Side-chain substitutions in a nanobody directed at RuvC

The site on the crossover junction endodeoxyribonuclease RuvC from the Parcubacteria group posed a problem of mixed chemistry. Hydrophobic and aromatic side chains on its strands and an adjacent helix lay among charged ones, so a binder had to cover nonpolar surface without burying unpaired charges.

Target sequence: MKILGIDPGTHRIGYGLILRKNGLKPVAYGVIEIQEGSILIAAEQFQKLLEKLKPNLVAVEKLFFSKNRKTALSVAQTRGILMLKILENKIPLVEYGPMEIKQAVTGYGLSDKKAVSFMVKRFLNMPEISGYDDASDALAIAITAANRIHLNNNL

Starting nanobody sequence: QVQLVESGGGVVQPGRSLRLSCAASGFTFSFFAMGWYRQAPGKQRELVAYINIFGDYTRYADSVKGRFTISRDNSKNTMYLQMNSLKPEDTAVYYCARLLGERPAPDYWGQGTQVTVSS

The two are predicted to dock like this:
């Protein structure tokens, strides 16, 4: 079973694809570039990602709004575009809260980003990635889904 | 075992062309972005060219734009750098790299291939 975690941003979409078969294995991870304010570019790039990766399930983080409302609105717009594409492709979609994801990956719901990134790499036996690490957030979402979905062949 | 192996480096005269290849193994090549970096003597390693997982988004350093072309052949697990109108300033060790995106540092590097542009 292939599980795709996605982390939408203003300029890029983080993705992490894991295989759940006798444990968890990273298959693909990284970012795809988008243009802020371009609905068409986001939709086209994400559709191509879905066709390439062919996930059985997509997992996303639930939106929680903070005081940075400008960034939150841009991210919510991108997220809505991605959810539309997932539904159009008839792929099952699950959502998890930020604390729920942190709890699933680190055992502590108030963990910081560094703790999440560290545990993702240990969970998946990945090399250390210095610098910008948007893929770790997407992989954390995918791990959460892998740990919370029933062990049957249909989702 | 992720492996990235560069080839095609050498010594060429200014104004000539050279094509570098990067053979990839140990991972699903088509699922990852790729790039070429170079390091001239006494300088920091710099990104020369970037290509996304689809092959339809590329970026170049300003110093090579219009002269260099990055490409990939996912059926052969190979990335290329076509270097035209070579200048002495292009002399460097060229590295193939696996990337997570345009900005993050690579997670795997090749061993490098020397390109020398001189008469």
């Amino acid at each position: 079973m292939k599980i795709l975690g996605i982390d939408p941003g203003t300029h890029r979409i983080g993705y992490g694809l894991i295989l759940r078969k006798n444990g968890l294995k990273p298959v693909a991870y990284g970012v795809i570039e988008i243009q802020e304010g371009s609905i068409l570019i986001a939709a086209e790039q994400f559709q191509k990602l879905l066709e390439k990766l062919k996930p059985n399930l997509v997992a996303v983080e639930k939106l929680f709004f903070s005081k940075n409302r400008k960034t939150a609105l841009s991210v919510a717009q991108t997220r809505g575009i991605l959810m539309l594409k997932i539904l159009e492709n008839k792929i099952p979609l699950v959502e998890y809260g930020p604390m729920e994801i942190k709890q699933a990956v680190t055992g502590y719901g108030l963990s910081d980003k560094k703790a999440v990134s560290f545990m993702v790499k240990r969970f998946l036996n990945m090399p250390e990635i210095s610098g910008y690490d948007d893929a770790s957030d997407a992989l954390a979402i995918a791990i959460t889904a892998a740990n919370r979905i029933h062990l049957n062949n249909n989702l | 075992q992720v492996q990235l192996v560069e080839s095609g480096g050498g010594v060429v005269q200014p104004g000539r062309s050279l094509r570098l290849s990067c053979a990839a193994s140990g991972f699903t090549f088509s699922f990852f972005a790729m790039g070429w970096y170079r390091q001239a003597p006494g300088k920091q390693r710099e990104l020369v060219a970037y290509i996304n997982i689809f092959g339809d988004y590329t970026r170049y350093a300003d110093s090579v734009k219009g002269r260099f072309t990055i490409s990939r052949d996912n059926s052969k697990n190979t990335m290329y750098l076509q270097m035209n109108s070579l200048k002495p300033e292009d002399t460097a060790v060229y590295y193939c790299a696996r990337l997570l995106g345009e900005r993050p540092a690579p997670d795997y590097w090749g061993q490098g291939t020397q390109v020398t542009v001189s008469s």

All structures and binding outcomes were computational estimates, and none was measured. Residues were numbered sequentially along each chain, not by an antibody scheme. Each mutant was made from, and compared with, the current lead, initially the starting nanobody.

With L100T and G101N in CDR3, predicted binding went down sharply. Binder L100 had rested against target Y29 and G30 and shared a backbone hydrogen bond with target V31, while binder G101 had grazed target V31 and E33. The mutant could not be placed reliably. A β-branched residue followed by the loss of a flexible glycine may have distorted the loop.

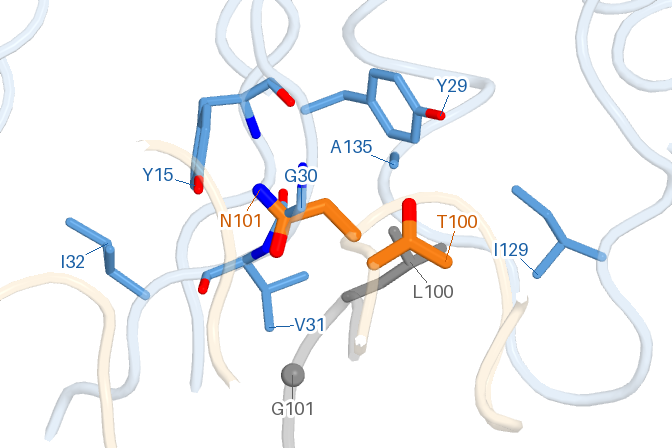
L100T and G101N laid onto the earlier pose near target Y29, G30 and V31, with old side chains gray, new ones orange and target residues blue. Each close-up shows one of several predicted models, with close polar atoms joined by dashes; the text follows the consensus of the predictions, so the two can differ.

The likely effect of Y50V and F54H in CDR2 was much weaker predicted binding. Binder Y50 had hydrogen-bonded to target E33, and binder F54 had lain against Q45, K48, L49 and K52 of the target helix. No dependable pose emerged. Valine lacks the hydroxyl and histidine is more polar than phenylalanine, so either could have been responsible.

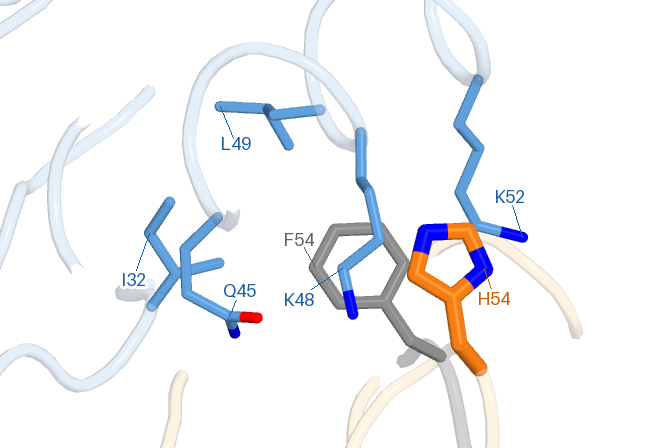
F54H laid onto the earlier pose beside target I32, Q45, K48, L49 and K52.

When F31L in CDR1 and P104F in CDR3 were introduced, modelled binding weakened greatly. Binder F31 had nestled among target V27, A28, K52 and L53, its backbone hydrogen-bonded to target Y15, whereas binder P104 had only brushed target Y132. The new contacts were uncertain, but leucine may have underfilled the ring's space, or losing proline may have loosened CDR3.

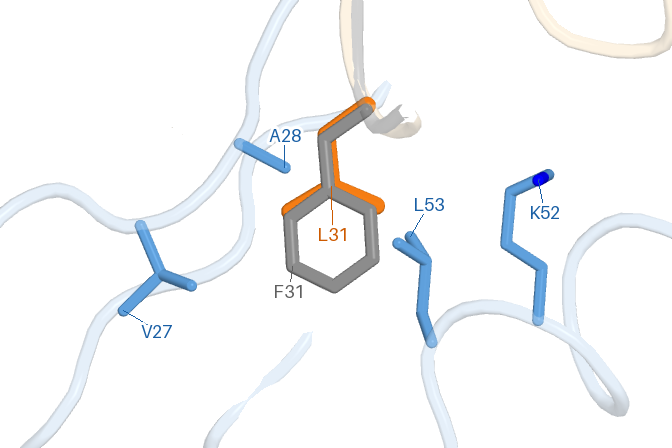
F31L superposed on the earlier pose among target V27, A28, K52 and L53.

Against the current lead, the S30K and R103I mutant was predicted to bind far more weakly. Binder S30 in CDR1 had made a backbone hydrogen bond to target K52, and binder R103 in CDR3 had leaned on target Y132, near the like charge of target R12. No convincing complex formed. Any relief from removing one repulsion was perhaps outweighed by placing a lysine near target K52.

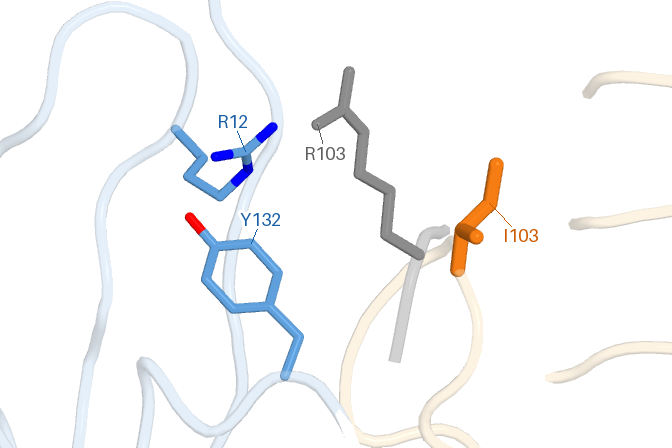
R103I laid onto the earlier pose beside target R12 and Y132.

The binder bearing F54L and R103L was expected to hold the target much less well than the current lead. Leucines replaced the ring against the target helix and the arginine against target Y132, and the pose became uncertain. Hydrophobic character alone was apparently insufficient at one or both positions.

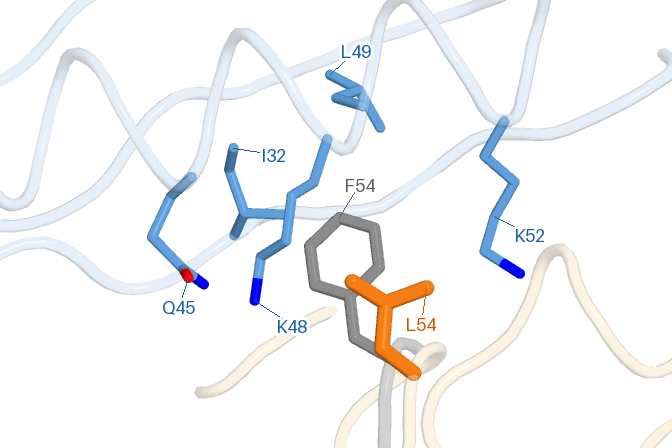
F54L superposed on the earlier pose near target I32, Q45, K48, L49 and K52.

With Y50R and D56E in CDR2, computed binding fell steeply. Binder Y50 had hydrogen-bonded to target E33, and binder D56 had formed a salt bridge with target K48. Both replacements offered complementary charges, yet no reliable pose resulted, suggesting that side-chain length and shape mattered as well as charge.

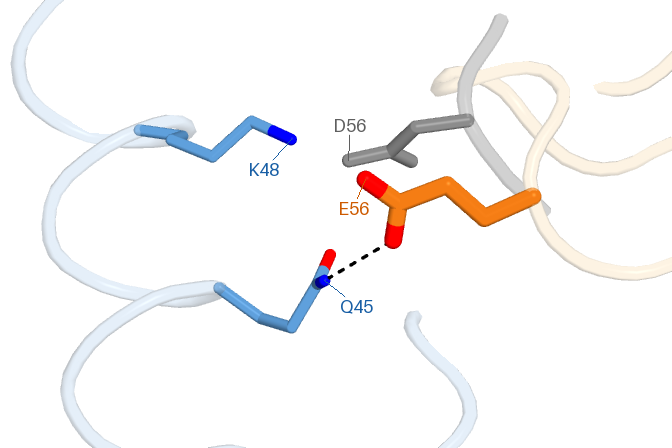
D56E beside target Q45 and K48.

The predicted effect of N52V in CDR2 and G101P in CDR3 was much weaker binding. Binder N52 had made only glancing contact with target E33 and Q45, as had binder G101 with target V31 and E33. These contacts did not explain the loss, and the mutant had no settled pose. Proline may have excluded a backbone shape that glycine allowed.

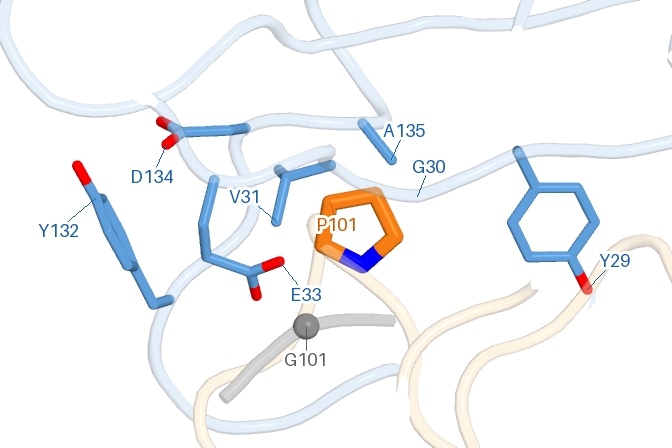
G101P laid onto the earlier pose near target V31, E33 and Y132.

When R98Y and L100G were introduced into CDR3, predicted binding improved, and this mutant became the current lead. Binder R98 had hydrogen-bonded to target Y29, which Y98 merely brushed. Binder G100 gave up the leucine's packing and backbone hydrogen bond, only skimming target Y29, G30, D133 and A135. Elsewhere, target E33 gained a hydrogen bond from binder N52 and lost one from the backbone of binder E102, while binder R103 left target R12 and Y132. A more flexible CDR3 may have let the interface settle with less repulsion, although neither substitution was tested alone.

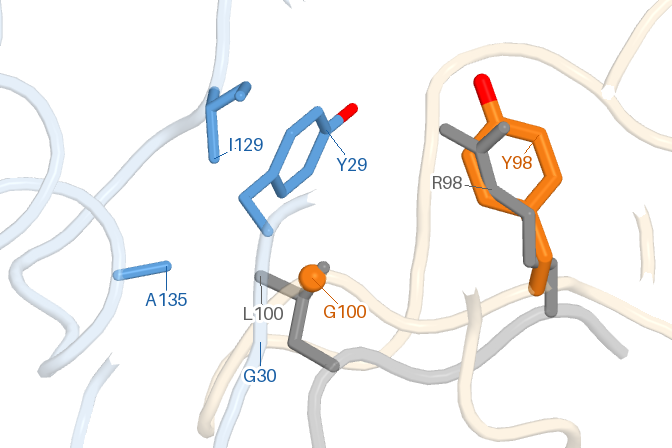
R98Y and L100G near target Y29, G30, I129 and A135.

Compared with this new lead, the A33S and L99K mutant was computed to bind far more weakly. Binder A33 in CDR1 had made no persistent target contact, and binder L99 in CDR3 had scarcely reached target Y29. The mutant lacked a trustworthy pose, and the old contacts offered no explanation. Added polarity may have disturbed the nanobody's own loop packing.

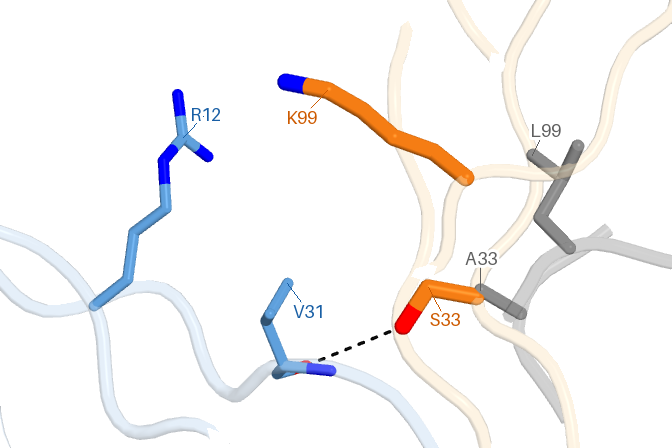
A33S and L99K with target R12 and V31.

The binder bearing F54E and D56Y was predicted to hold the target far less well than the current lead. Binder F54 had covered target I32, Q45, K48, L49 and K52, and binder D56 had paired with the charge of target K48. No clear binding mode remained. Despite the nearby lysines, glutamate probably suited this patch poorly, because their hydrocarbon stems, with the isoleucine and leucine, presented a largely nonpolar surface. Losing the salt bridge may also have contributed.

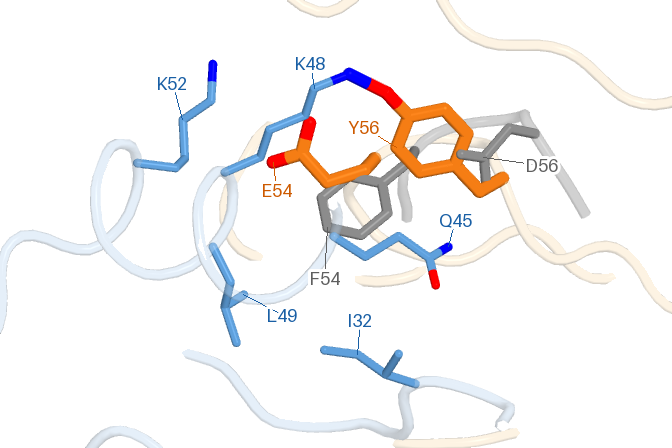
F54E and D56Y beside target I32, Q45, K48, L49 and K52.

With I53L and D56N in CDR2, predicted binding went up, and both substitutions were carried forward. Binder I53 had contacted target Y15, I32 and K52, of which the leucine retained K52. Binder N56 exchanged the salt bridge with target K48 for a hydrogen bond to target Q45. A neutral amide costs less to desolvate than a carboxylate, and leucine branches farther from the backbone, so either might have eased the fit against the helix.

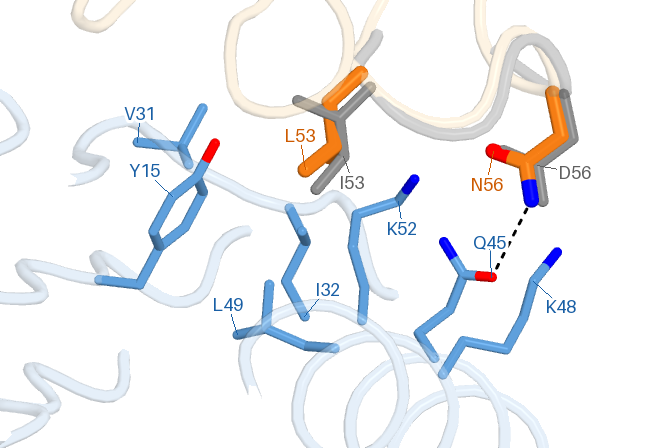
I53L and D56N near target Y15, I32, Q45, K48 and K52.

The expected effect of A33S and L53I was much weaker binding. Binder S33 lightly touched target V31, where alanine had made no lasting contact, and binder I53 regained target Y15 and I32 alongside K52. Broader contact therefore did not explain the outcome. Serine at position 33 was shared with an earlier unfavorable mutant, which cast suspicion on it without isolating its effect.

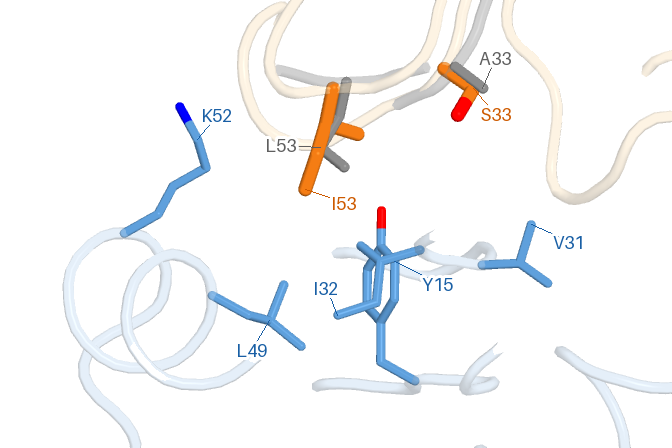
A33S and L53I near target Y15, V31, I32 and K52.

When Y98R and P104G were introduced into CDR3, computed binding weakened severely. Binder Y98 had only grazed target Y29, and binder P104 had made no sustained contact. Arginine might have restored the hydrogen bond to target Y29, but no credible pose was obtained. Exchanging rigid proline for glycine may have left the loop poorly organized.

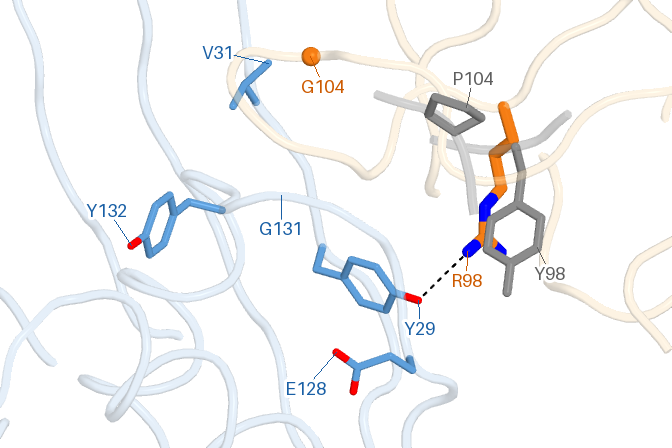
Y98R and P104G with target Y29, V31, E128, G131 and Y132.

Against the current lead, the F31L and L53T mutant was predicted to bind far more weakly. Binder F31 had occupied the patch formed by target V27, A28, K52 and L53, and the binder's own L53 had also rested on target K52. The mutant's placement was unresolved. Both changes plausibly thinned the nonpolar cover around that lysine, consistent with the earlier F31L mutant.

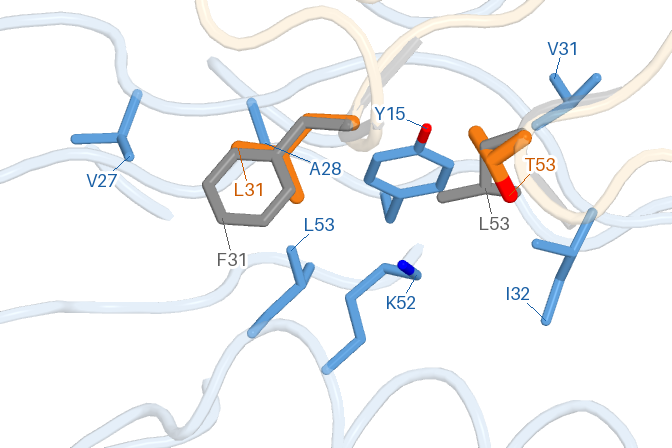
Binder substitutions F31L and L53T laid onto the earlier pose near target Y15, V27, A28, K52 and L53.

The binder bearing F32V in CDR1 and N56H in CDR2 was expected to hold the target much less well than the current lead. Binder F32 had lain against target A28 and Y29, and binder N56 had hydrogen-bonded to target Q45. New contacts could not be assigned. Valine may have been too short to reach the strand, or histidine unable to reproduce the amide's geometry.

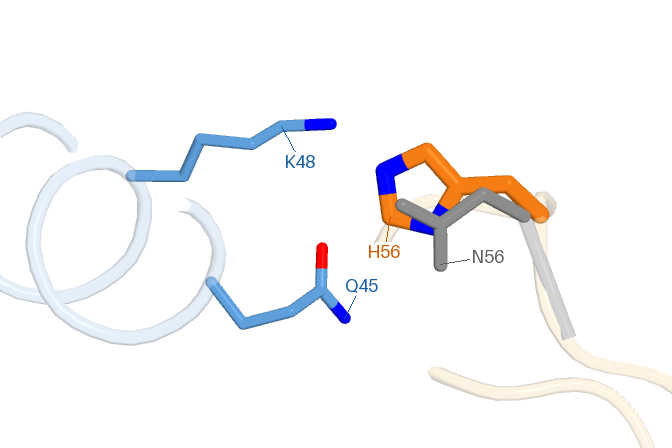
N56H superposed on the earlier pose beside target Q45 and K48.

With Y98R and L99K in CDR3, predicted binding rose sharply, and this mutant became the current lead. Binder R98 replaced a marginal contact with a hydrogen bond to target Y29, which K99, like the leucine before it, hardly touched. Binder F32 gained packing against target V27, and binder D107 against target Y29, while binder Y50 lost its hydrogen bond to target E33. Closer engagement of this target strand may have accounted for the gain. Each substitution had appeared in a much poorer mutant, so its effect seemed to depend on the accompanying sequence.

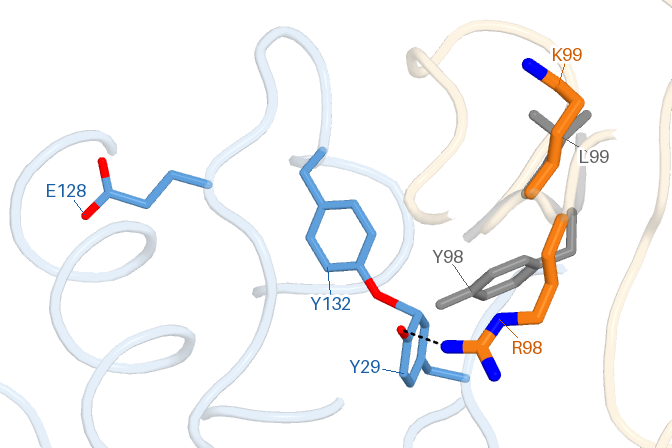
Y98R and L99K near target Y29, E128 and Y132.

This mutant ranked highest overall, with a confidently modelled interface and far better predicted binding than the starting nanobody. It differed from the start by I53L, D56N, L99K and L100G, position 98 having returned to arginine.

Final nanobody sequence: QVQLVESGGGVVQPGRSLRLSCAASGFTFSFFAMGWYRQAPGKQRELVAYINLFGNYTRYADSVKGRFTISRDNSKNTMYLQMNSLKPEDTAVYYCARKGGERPAPDYWGQGTQVTVSS

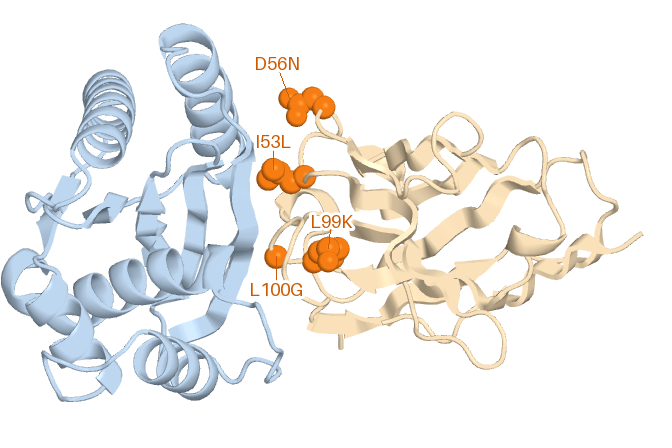
The whole final complex, with the target pale blue, the binder pale orange and side chains that differ from the start as orange spheres.

Taken together, the predictions favored an aromatic core: binder F31 against target V27, A28, K52 and L53, binder F32 along target V27 to Y29, and binder F54 against target I32 and the helix from Q45 to K52. Leucine at binder position 53 added cover over target Y15 and K52. Around this core they favored neutral amides in CDR2, with binder N52 and N56 hydrogen-bonded to target E33 and Q45, respectively, and binder Y57 resting on target E33. In CDR3, binder R98 and D107 both hydrogen-bonded to target Y29, binder Y108 covered target P127, and binder R103 formed a salt bridge with target D134 despite lying near target R12.

The favored background also held A33, Y50, K99, G100, G101 and P104 in the binder, perhaps partly for loop shape. The predictions argued against replacing the core phenylalanines with smaller or polar residues, altering binder G101 or P104, or adding a charge merely because an opposite one lay nearby. Because every mutant carried paired substitutions, these preferences applied most securely to the combinations examined.